Side-chain requirements for antibody recognition of an archaeal nucleotide pyrophosphohydrolase

The site on this archaeal nucleotide pyrophosphohydrolase posed a problem of mixed chemistry. Its largely helical surface set carboxylates and basic groups among aromatic and aliphatic side chains, so an antibody Fv had to cover nonpolar patches without leaving buried charges unpaired. Every structure, and every gain, loss or neutral effect described here, was computed rather than measured.

Target sequence: MDLKYIQEKMKELYYVKDSERGVYATFTWLVEEVGELAEALLSKNKDSLEEELADVLAWTVSVANLVGIDLEEALRKKYHI

Starting Fv: VH: EVQLQQSGAELVKPGASVKLSCTASGFTSPAAYFHWVKQRPEQGLEWIGRILALISKIKYDPKFQGKATITADTSSNSAYLQLSSLTSEDTAVYYCSRESKRIPFLYWGQGTLVTVSA VL: DIQMTQSPSSLSASLGGKVTITCKASQDIKKFVAWYQHKPGKGPRLLIHYSSMSVPGIPSRFSGSGSGRDYSFSISNLEPEDIATYYCLQYLPGPTFGGGTKLEIK

Predicted starting complex, target first:
């Protein structure tokens, strides 16, 4: 499973709804999930950590899809990977 | 935990207007829609409309265009449903609801009974 | 506009039994279906979303399936507290509720 596949799957599942909401509202959901990740870290709950990390990544991918950015290409360009 | 608290029952005359409120407590994302749903006696659920308070984006079911006005107040985490030109067809229980993450209509208020009677 | 045709409108079943309720969409809704339980005097309760995904805290005897236009919801091992009206909801992008199914236990 690679990042292109994840971007395509998240687009298939959520792009229509995320587009209707718009990029700033979708970003607001990402910020909420970061807060939930912080709570999970403070509570040391492994199941919550796994869920919140997955959510943070998924919402980040949704923002990338809305702004038309290929994340693999962006990472390769930024970090020379 | 999230709770939606709705305003109390209303008894109103035909032709009048009424404004119902729904207040969310506990953490809910400001990017979540508030939805309003109608249920007439012995009938199913009907979606009225929704508002995204963060950017004041509103959508109504066509059947409620002109009947319903949805507003929100982000500072109080509240949404409102105003019903105008009331008739007996508006006698119903009105529910508010919110989504969470990508789960539709997860949180529901207790419902507000509106009775339109002469 | 997407229509949801829910069947049957009412059901009667025995304790411990199983019932199945169906919803047919007027077009492909790509599994964006949720199922709700509604009892008088309370707000609806979400049971299943995305065709088959359970909500935390909901008993496993509630299940959903389907794809495309055709979706099913089942309750196994029926209990007295399952007396309620059940609704499907499409949310691509909707929303549109089905007409409801009133369940009685005989």
């Amino acid at each position: 499973m690679d990042l292109k596949y994840i971007q395509e799957k998240m687009k298939e599942l959520y792009y229509v709804k995320d587009s209707e909401r718009g990029v700033y509202a979708t970003f607001t959901w990402l910020v909420e999930e970061v807060g939930e990740l912080a709570e999970a870290l403070l509570s040391k709950n492994k199941d919550s950590l796994e869920e919140e990390l997955a959510d943070v990544l998924a919402w980040t991918v949704s923002v990338a899809n809305l702004v038309g950015i290929d994340l693999e290409e962006a990472l390769r360009k930024k970090y020379h990977i | 935990e999230v709770q939606l608290q709705q305003s109390g029952a209303e008894l109103v005359k035909p032709g009048a207007s009424v404004k119902l409120s729904c207040t969310a407590s506990g953490f809910t994302s400001p990017a979540a829609y508030f939805h309003w749903v109608k249920q007439r006696p012995e009938q199913g659920l009907e979606w009225i409309g929704r508002i995204l308070a963060l950017i004041s984006k509103i959508k109504y079911d066509p059947k409620f265009q002109g009947k319903a006005t949805i507003t929100a107040d982000t500072s109080s985490n509240s949404a409102y449903l105003q019903l105008s030109s009331l008739t007996s067809e508006d006698t119903a229980v009105y529910y508010c609801s919110r989504e969470s993450k990508r789960i539709p209509f997860l949180y529901w208020g207790q419902g507000t009974l509106v009775t339109v009677s002469a | 506009d997407i229509q949801m045709t829910q069947s049957p409108s009412s059901l009667s079943a025995s304790l411990g039994g199983k019932v199945t309720i169906t919803c047919k969409a007027s077009q492909d809704i790509k599994k964006f279906v949720a199922w709700y339980q509604h009892k008088p005097g309370k707000g609806p309760r979400l049971l299943i979303h995305y065709s088959s995904m359970s909500v935390p805290g909901i008993p496993s005897r509630f299940s959903g399936s389907g794809s495309g236009r055709d979706y099913s919801f089942s309750i196994s091992n029926l209990e007295p507290e399952d007396i309620a009206t059940y609704y499907c909801l499409q949310y691509l992008p909707g929303p549109t509720f089905g007409g409801g199914t009133k369940l009685e236990i005989k």

Numbering ran sequentially along each chain. Antibody residues carry the prefix VH or VL, and unprefixed residues belong to the target. Each mutant was built on, and compared with, the parent sequence, meaning the best design up to that point.

1. The predicted affinity conferred by VH p.Thr28Arg with VH p.Lys57Ser roughly equalled that of the parent sequence, which was retained. In CDR-H1, VH Arg28 packed on Glu32 and formed a salt bridge with Glu39, where threonine had made no steady contact. In CDR-H2, VH Ser57 gave up the lysine's hydrogen bond to the Glu20 backbone. These changes may have offset each other.

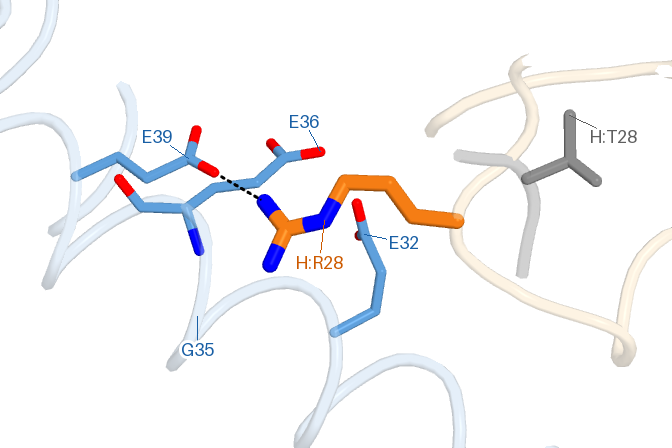
VH p.Thr28Arg near Glu32, Glu36 and Glu39, with the old side chain gray, the new one orange and target residues blue. Each close-up shows one of several predicted models, with close polar atoms joined by dashes; the description keeps to bonds found in a majority of the models.

2. For VH p.Ile55Met with VH p.Pro104Asp, the computed consequence for complex formation was a gain, and both were carried forward. VH Asp104 in CDR-H3 formed a salt bridge with Lys17, which proline could not do, and VH Tyr33 also packed on that lysine. VH position 55 merely exchanged a marginal contact with Arg21 for one with Ala25. Charge pairing was the likelier explanation, although the substitutions were not separated.

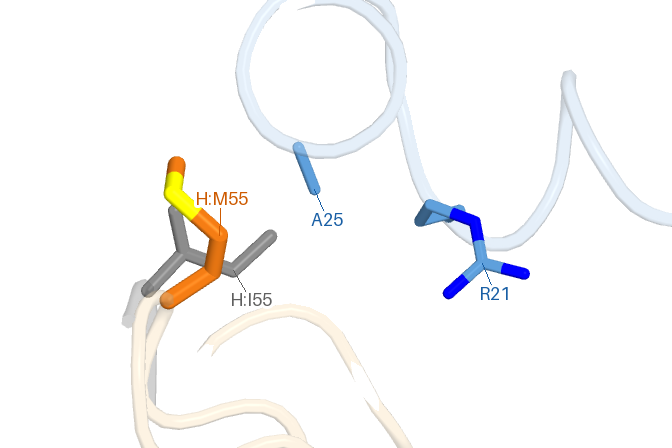
VH p.Ile55Met beside Arg21 and Ala25.

3. For binding to the target, VL p.Ile29Val was predicted to be neutral and was not adopted. Neither side chain at this CDR-L1 position engaged the target steadily.

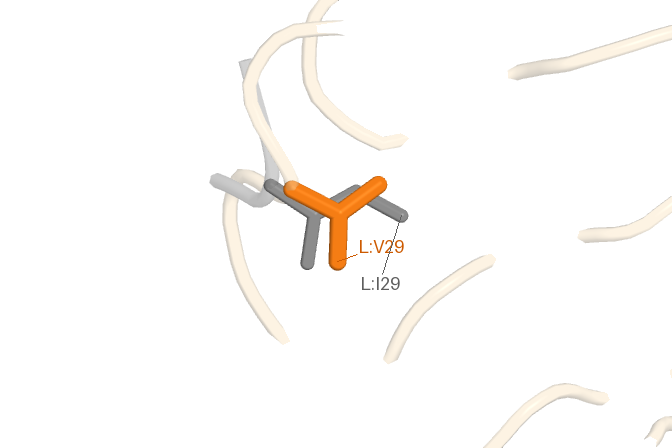
VL p.Ile29Val, with no target residue close enough to draw.

4. VH p.Ser100Gly brought a predicted improvement in affinity and entered the parent sequence. Both serine and glycine only grazed Trp29, but their CDR-H3 neighbours changed partners. VH Lys101 gained a salt bridge with Glu52 and VH Arg102 a hydrogen bond to the Ala58 backbone, while VH Glu99 and VH Arg102 ceased to pack on Lys17. Glycine's backbone freedom perhaps let the loop seat its charges better.

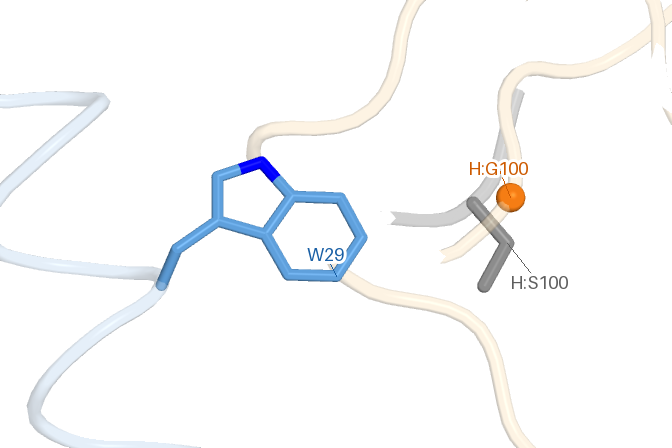
VH p.Ser100Gly beside Trp29.

5. The modelled affinity with VH p.Ser29Met and VL p.Leu92Ile approximately matched that of the parent sequence, and neither was kept. VH Ser29 had packed on Trp29 and hydrogen-bonded to Glu32, whereas methionine packed on both and on Thr28. In CDR-L3, VL Ile92 lost the leucine's contact with Val16. Wider packing in CDR-H1 may have balanced the losses.

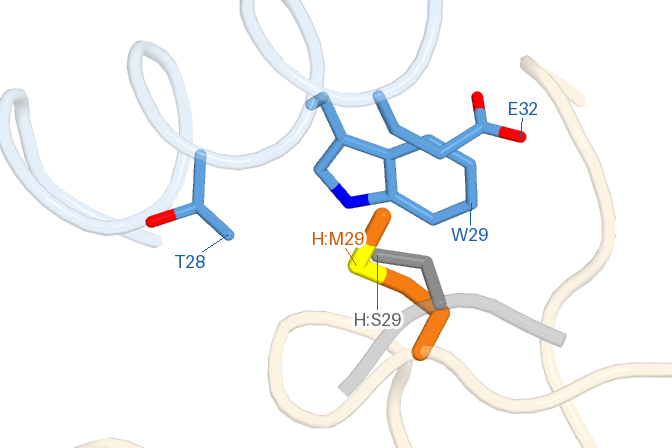
VH p.Ser29Met among Thr28, Trp29 and Glu32.

6. VH p.Glu99Asp with VL p.Met53Arg made no appreciable difference to predicted complex formation, so the parent sequence stood. The shorter carboxylate switched its salt bridge from Arg21 to Lys17, and VH Lys101 lost Glu52. In CDR-L2, VL Arg53 only brushed Leu13 and Tyr14, much as methionine had brushed Leu13. Either basic partner thus seemed acceptable for the acid.

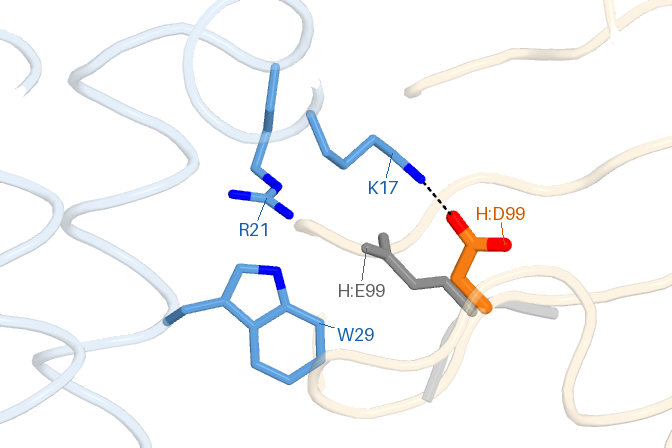
VH p.Glu99Asp near Lys17, Arg21 and Trp29.

7. VL p.Val55Leu was neutral for computed binding and was set aside. This CDR-L2 position had no steady target contact before or after the side chain was enlarged.

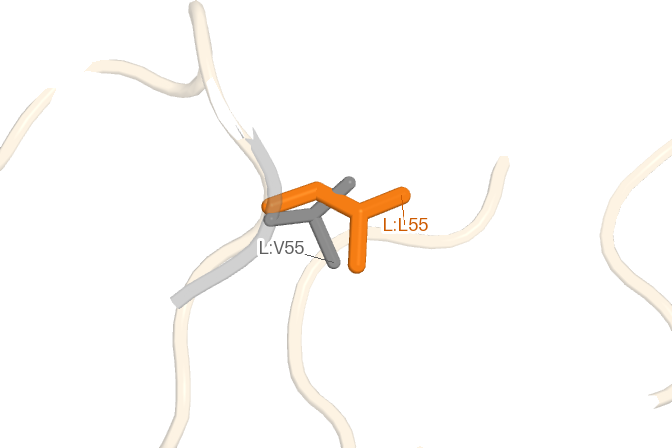
VL p.Val55Leu, with no target residue within drawing range.

8. With VH p.Pro30Ile, predicted affinity improved, and the mutant became the parent sequence. Proline had packed on Glu32, whereas isoleucine packed on Thr28 and made a backbone hydrogen bond to Glu32. Proline lacks an amide hydrogen, so replacing it plausibly freed a donor for the carboxylate. VH Tyr33 also gained packing on Arg21, and VH Glu99 on Trp29.

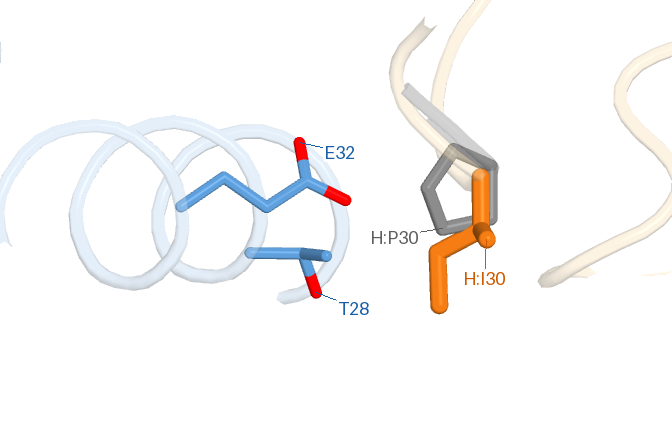
VH p.Pro30Ile beside Thr28 and Glu32.

9. The predicted affinity conferred by VH p.Ala53Gln trailed that of the parent sequence, which was retained. Neither residue contacted the target steadily, but VH Tyr33 lost its packing on Arg21 and VH Met55 its packing on Tyr24, while VH Ala31 gained a backbone hydrogen bond to Arg21. The larger side chain may have disturbed CDR-H2 and its neighbours.

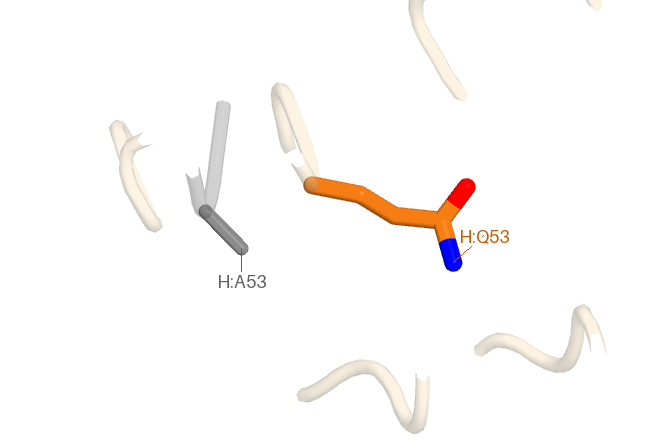
VH p.Ala53Gln, with no target residue near enough to show.

10. For VH p.Tyr33His with VH p.Leu52Asn, the computed consequence was a large loss in binding, and both were discarded. Tyrosine had packed on Lys17 and Arg21, and leucine on Arg21. Histidine made no steady contact, and asparagine only skimmed Arg21 and Ala25. Hydrogen bonds from VH Ala31 to Trp29 and from VH Lys57 to the Glu20 and Arg21 backbone also disappeared. The smaller, polar pair probably failed to cover the aliphatic stems of the target's basic residues.

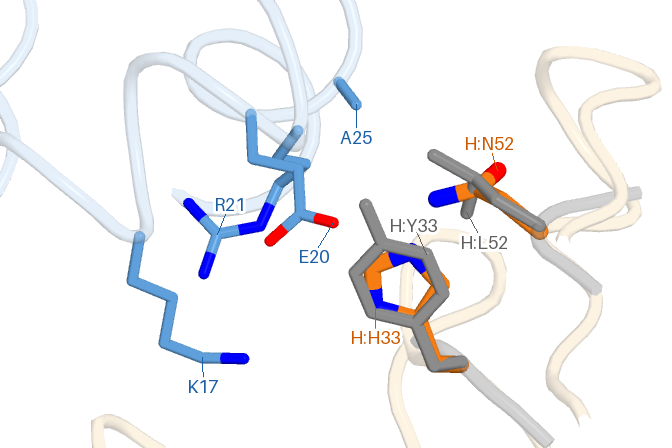
VH p.Tyr33His and VH p.Leu52Asn near Lys17, Glu20, Arg21 and Ala25.

11. For binding to the target, VH p.Ser29Val with VL p.Pro93Thr was predicted to be strongly detrimental and was rejected. Valine packed on Trp29 and Glu32 without serine's hydrogen bond, and VH Ile30 lost its hold on Thr28 and Glu32. VL position 93 made no steady contact in either form. Since methionine had been tolerated without that serine bond, displacement of VH Ile30 or altered CDR-L3 geometry seemed likelier causes.

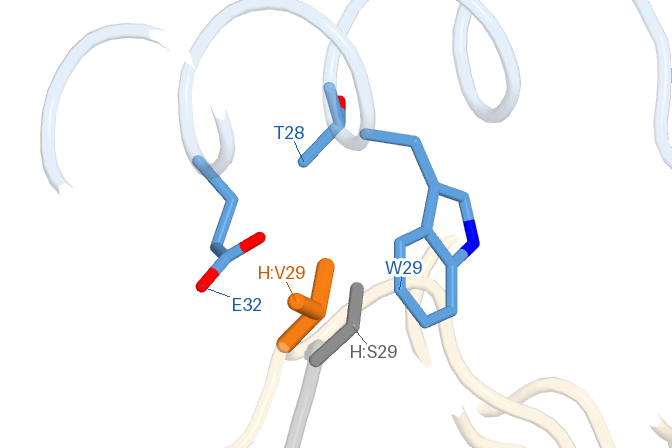
VH p.Ser29Val among Thr28, Trp29 and Glu32.

12. VH p.Ser29Phe with VL p.Pro93Tyr produced a decline in predicted affinity, leaving the parent sequence in place. The phenyl ring packed on Trp29, Glu32 and Glu33, but VH Ile30 lost Thr28, VH Met55 lost Tyr24 and VH Lys101 lost Trp29. VL Tyr93 found no steady partner. Crowding in CDR-H1 was plausible, though this mutant, like the preceding one, also removed VL Pro93.

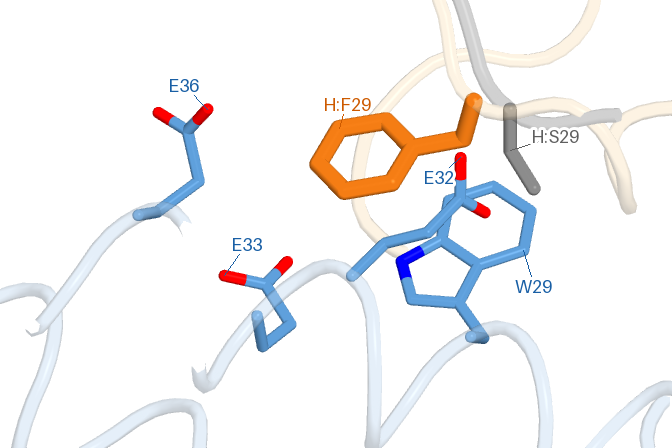
VH p.Ser29Phe near Trp29, Glu32, Glu33 and Glu36.

13. The modelled affinity with VH p.Thr28Asn fell below that of the parent sequence, and threonine was kept. Asparagine added only a glancing contact with Glu32, while VL Tyr50 lost its hydrogen bond to Glu12. The local contacts did not explain the decline.

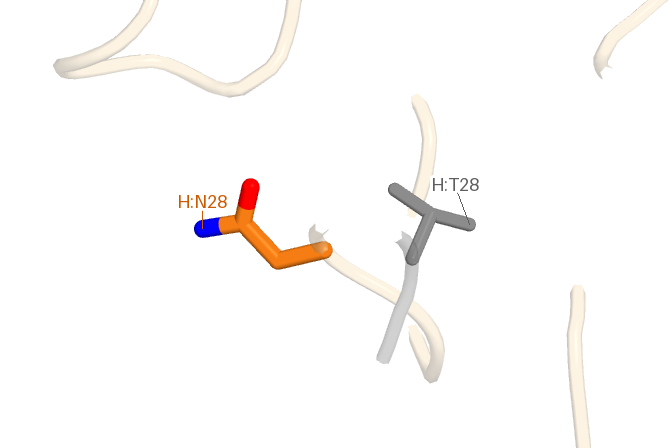
VH p.Thr28Asn, with no target residue close enough to draw.

14. VH p.Asp104Leu led to a loss in predicted complex formation and was not adopted. Aspartate had packed on Lys17 and paired with its charge, whereas leucine scarcely reached it. VH Tyr33 gained a hydrogen bond to Glu20 but left Lys17 and Arg21, and VH Leu52 left Arg21. This single substitution suggested that the acid helped to organise the surrounding packing.

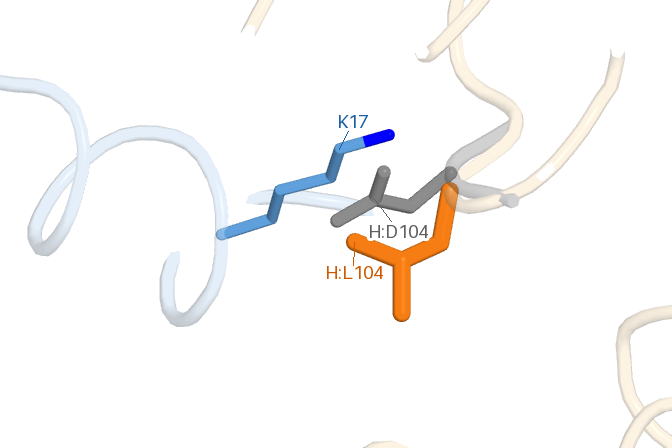
VH p.Asp104Leu beside Lys17.

15. VH p.Tyr33Arg with VL p.Tyr50Asn was detrimental to computed binding, and both tyrosines were kept. VH Arg33 formed a salt bridge with Glu20, but gave up the ring's packing and placed a like charge near Arg21. VH Asp104 also lost its bridge to Lys17. VL Asn50 lost the hydrogen bond to Glu12 and most of the contact with Leu13. The new ion pair evidently did not compensate, although either substitution could have been responsible.

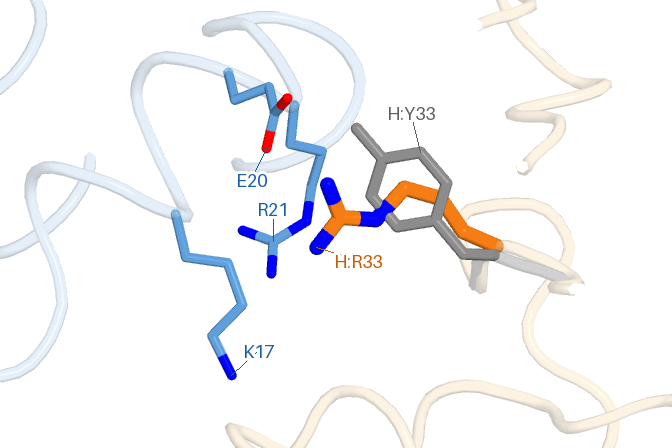
VH p.Tyr33Arg among Lys17, Glu20 and Arg21.

16. VL p.Val55Leu, revisited on the current parent sequence, showed no real departure in predicted affinity and was not kept. Again, neither aliphatic side chain made steady contact with the target.

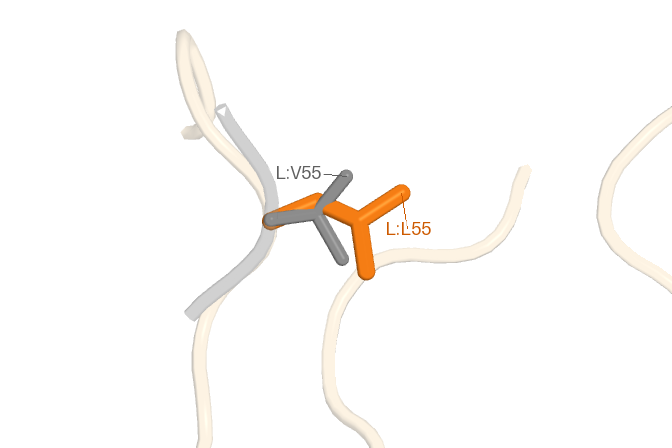
VL p.Val55Leu, with no target residue near enough to show.

17. The predicted affinity conferred by VL p.Lys30Arg was about equal to that of the parent sequence, which remained unchanged. Lysine had made no steady contact, and arginine kept the charge while only brushing Glu12 and Val16, apparently too lightly to matter.

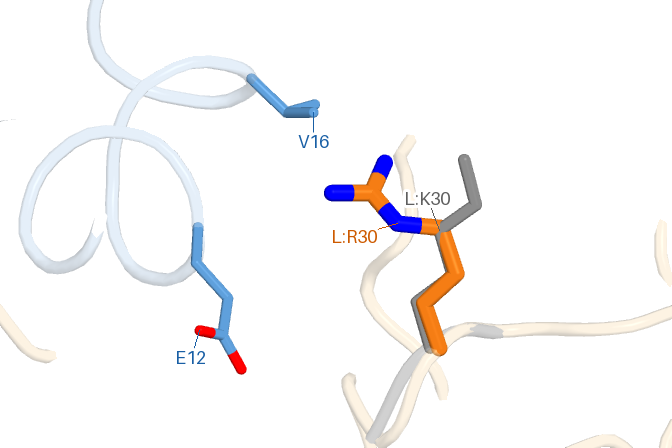
VL p.Lys30Arg near Glu12 and Val16.

18. For VH p.Arg102Phe, the computed consequence was a loss in binding, and arginine was retained. It had packed on Tyr14 and Trp59, formed a salt bridge with Asp18, and hydrogen-bonded to Ser62 and the Ala58 backbone. Phenylalanine packed on Met10, Tyr14, Ala58 and Trp59 but could make none of those polar bonds. Despite its aromatic walls, this pocket appeared to prefer a cationic donor.

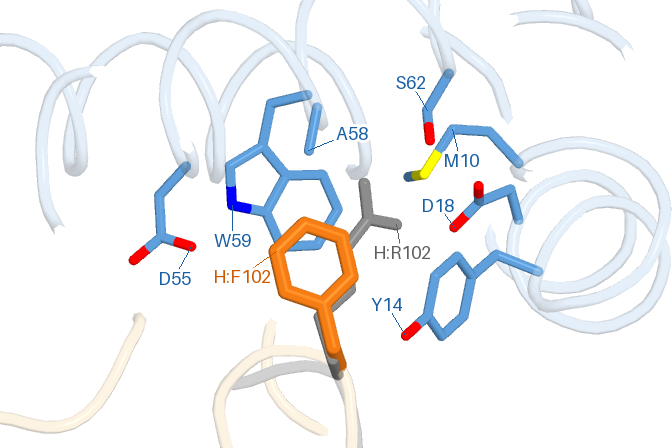
VH p.Arg102Phe among Met10, Tyr14, Asp18, Ala58, Trp59 and Ser62.

The best design overall was mutant 8, which carried VH p.Pro30Ile, p.Ile55Met, p.Ser100Gly and p.Pro104Asp with VL unchanged. Its interface was modelled with confidence, and its predicted binding was far better than that of the starting Fv.

Final Fv: VH: EVQLQQSGAELVKPGASVKLSCTASGFTSIAAYFHWVKQRPEQGLEWIGRILALMSKIKYDPKFQGKATITADTSSNSAYLQLSSLTSEDTAVYYCSREGKRIDFLYWGQGTLVTVSA VL: DIQMTQSPSSLSASLGGKVTITCKASQDIKKFVAWYQHKPGKGPRLLIHYSSMSVPGIPSRFSGSGSGRDYSFSISNLEPEDIATYYCLQYLPGPTFGGGTKLEIK

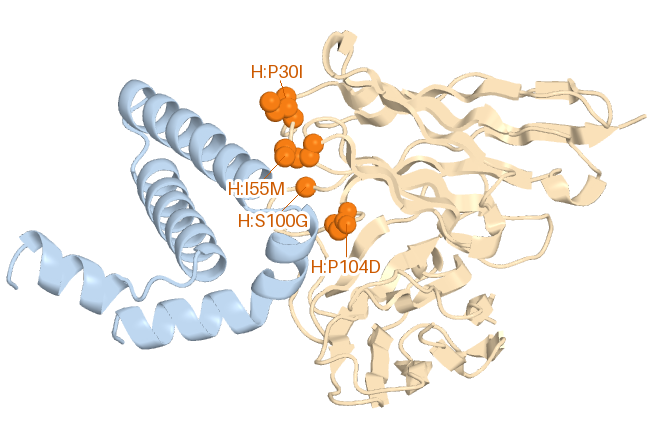
The whole final complex, with the target pale blue, the antibody pale orange and side chains differing from the start as orange spheres.

The predictions favoured a CDR-H3 that matched the target's charges: arginine at VH 102 for Asp18 and its aromatic surroundings, and acids at VH 99 and VH 104 for Arg21 and Lys17, with glycine at VH 100. VH Lys101, never varied, paired with Glu33, Glu52 and Asp55. They also favoured aromatic and aliphatic cover over Lys17 and Arg21 from VH Tyr33 and VH Leu52, and a hydrophobic residue with a free backbone amide at VH 30, facing Thr28 and Glu32. VL Tyr50 supplied both a ring for Leu13 and a hydroxyl for Glu12.

The predictions argued against nonpolar replacements at VH 102 and VH 104, glutamine at VH 53 and asparagine at VH 28. On the weaker evidence of paired substitutions, they also disfavoured replacing either interface tyrosine, making VH 52 polar, or combining valine or phenylalanine at VH 29 with the loss of VL Pro93. Conservative changes at the VL periphery offered no predicted benefit.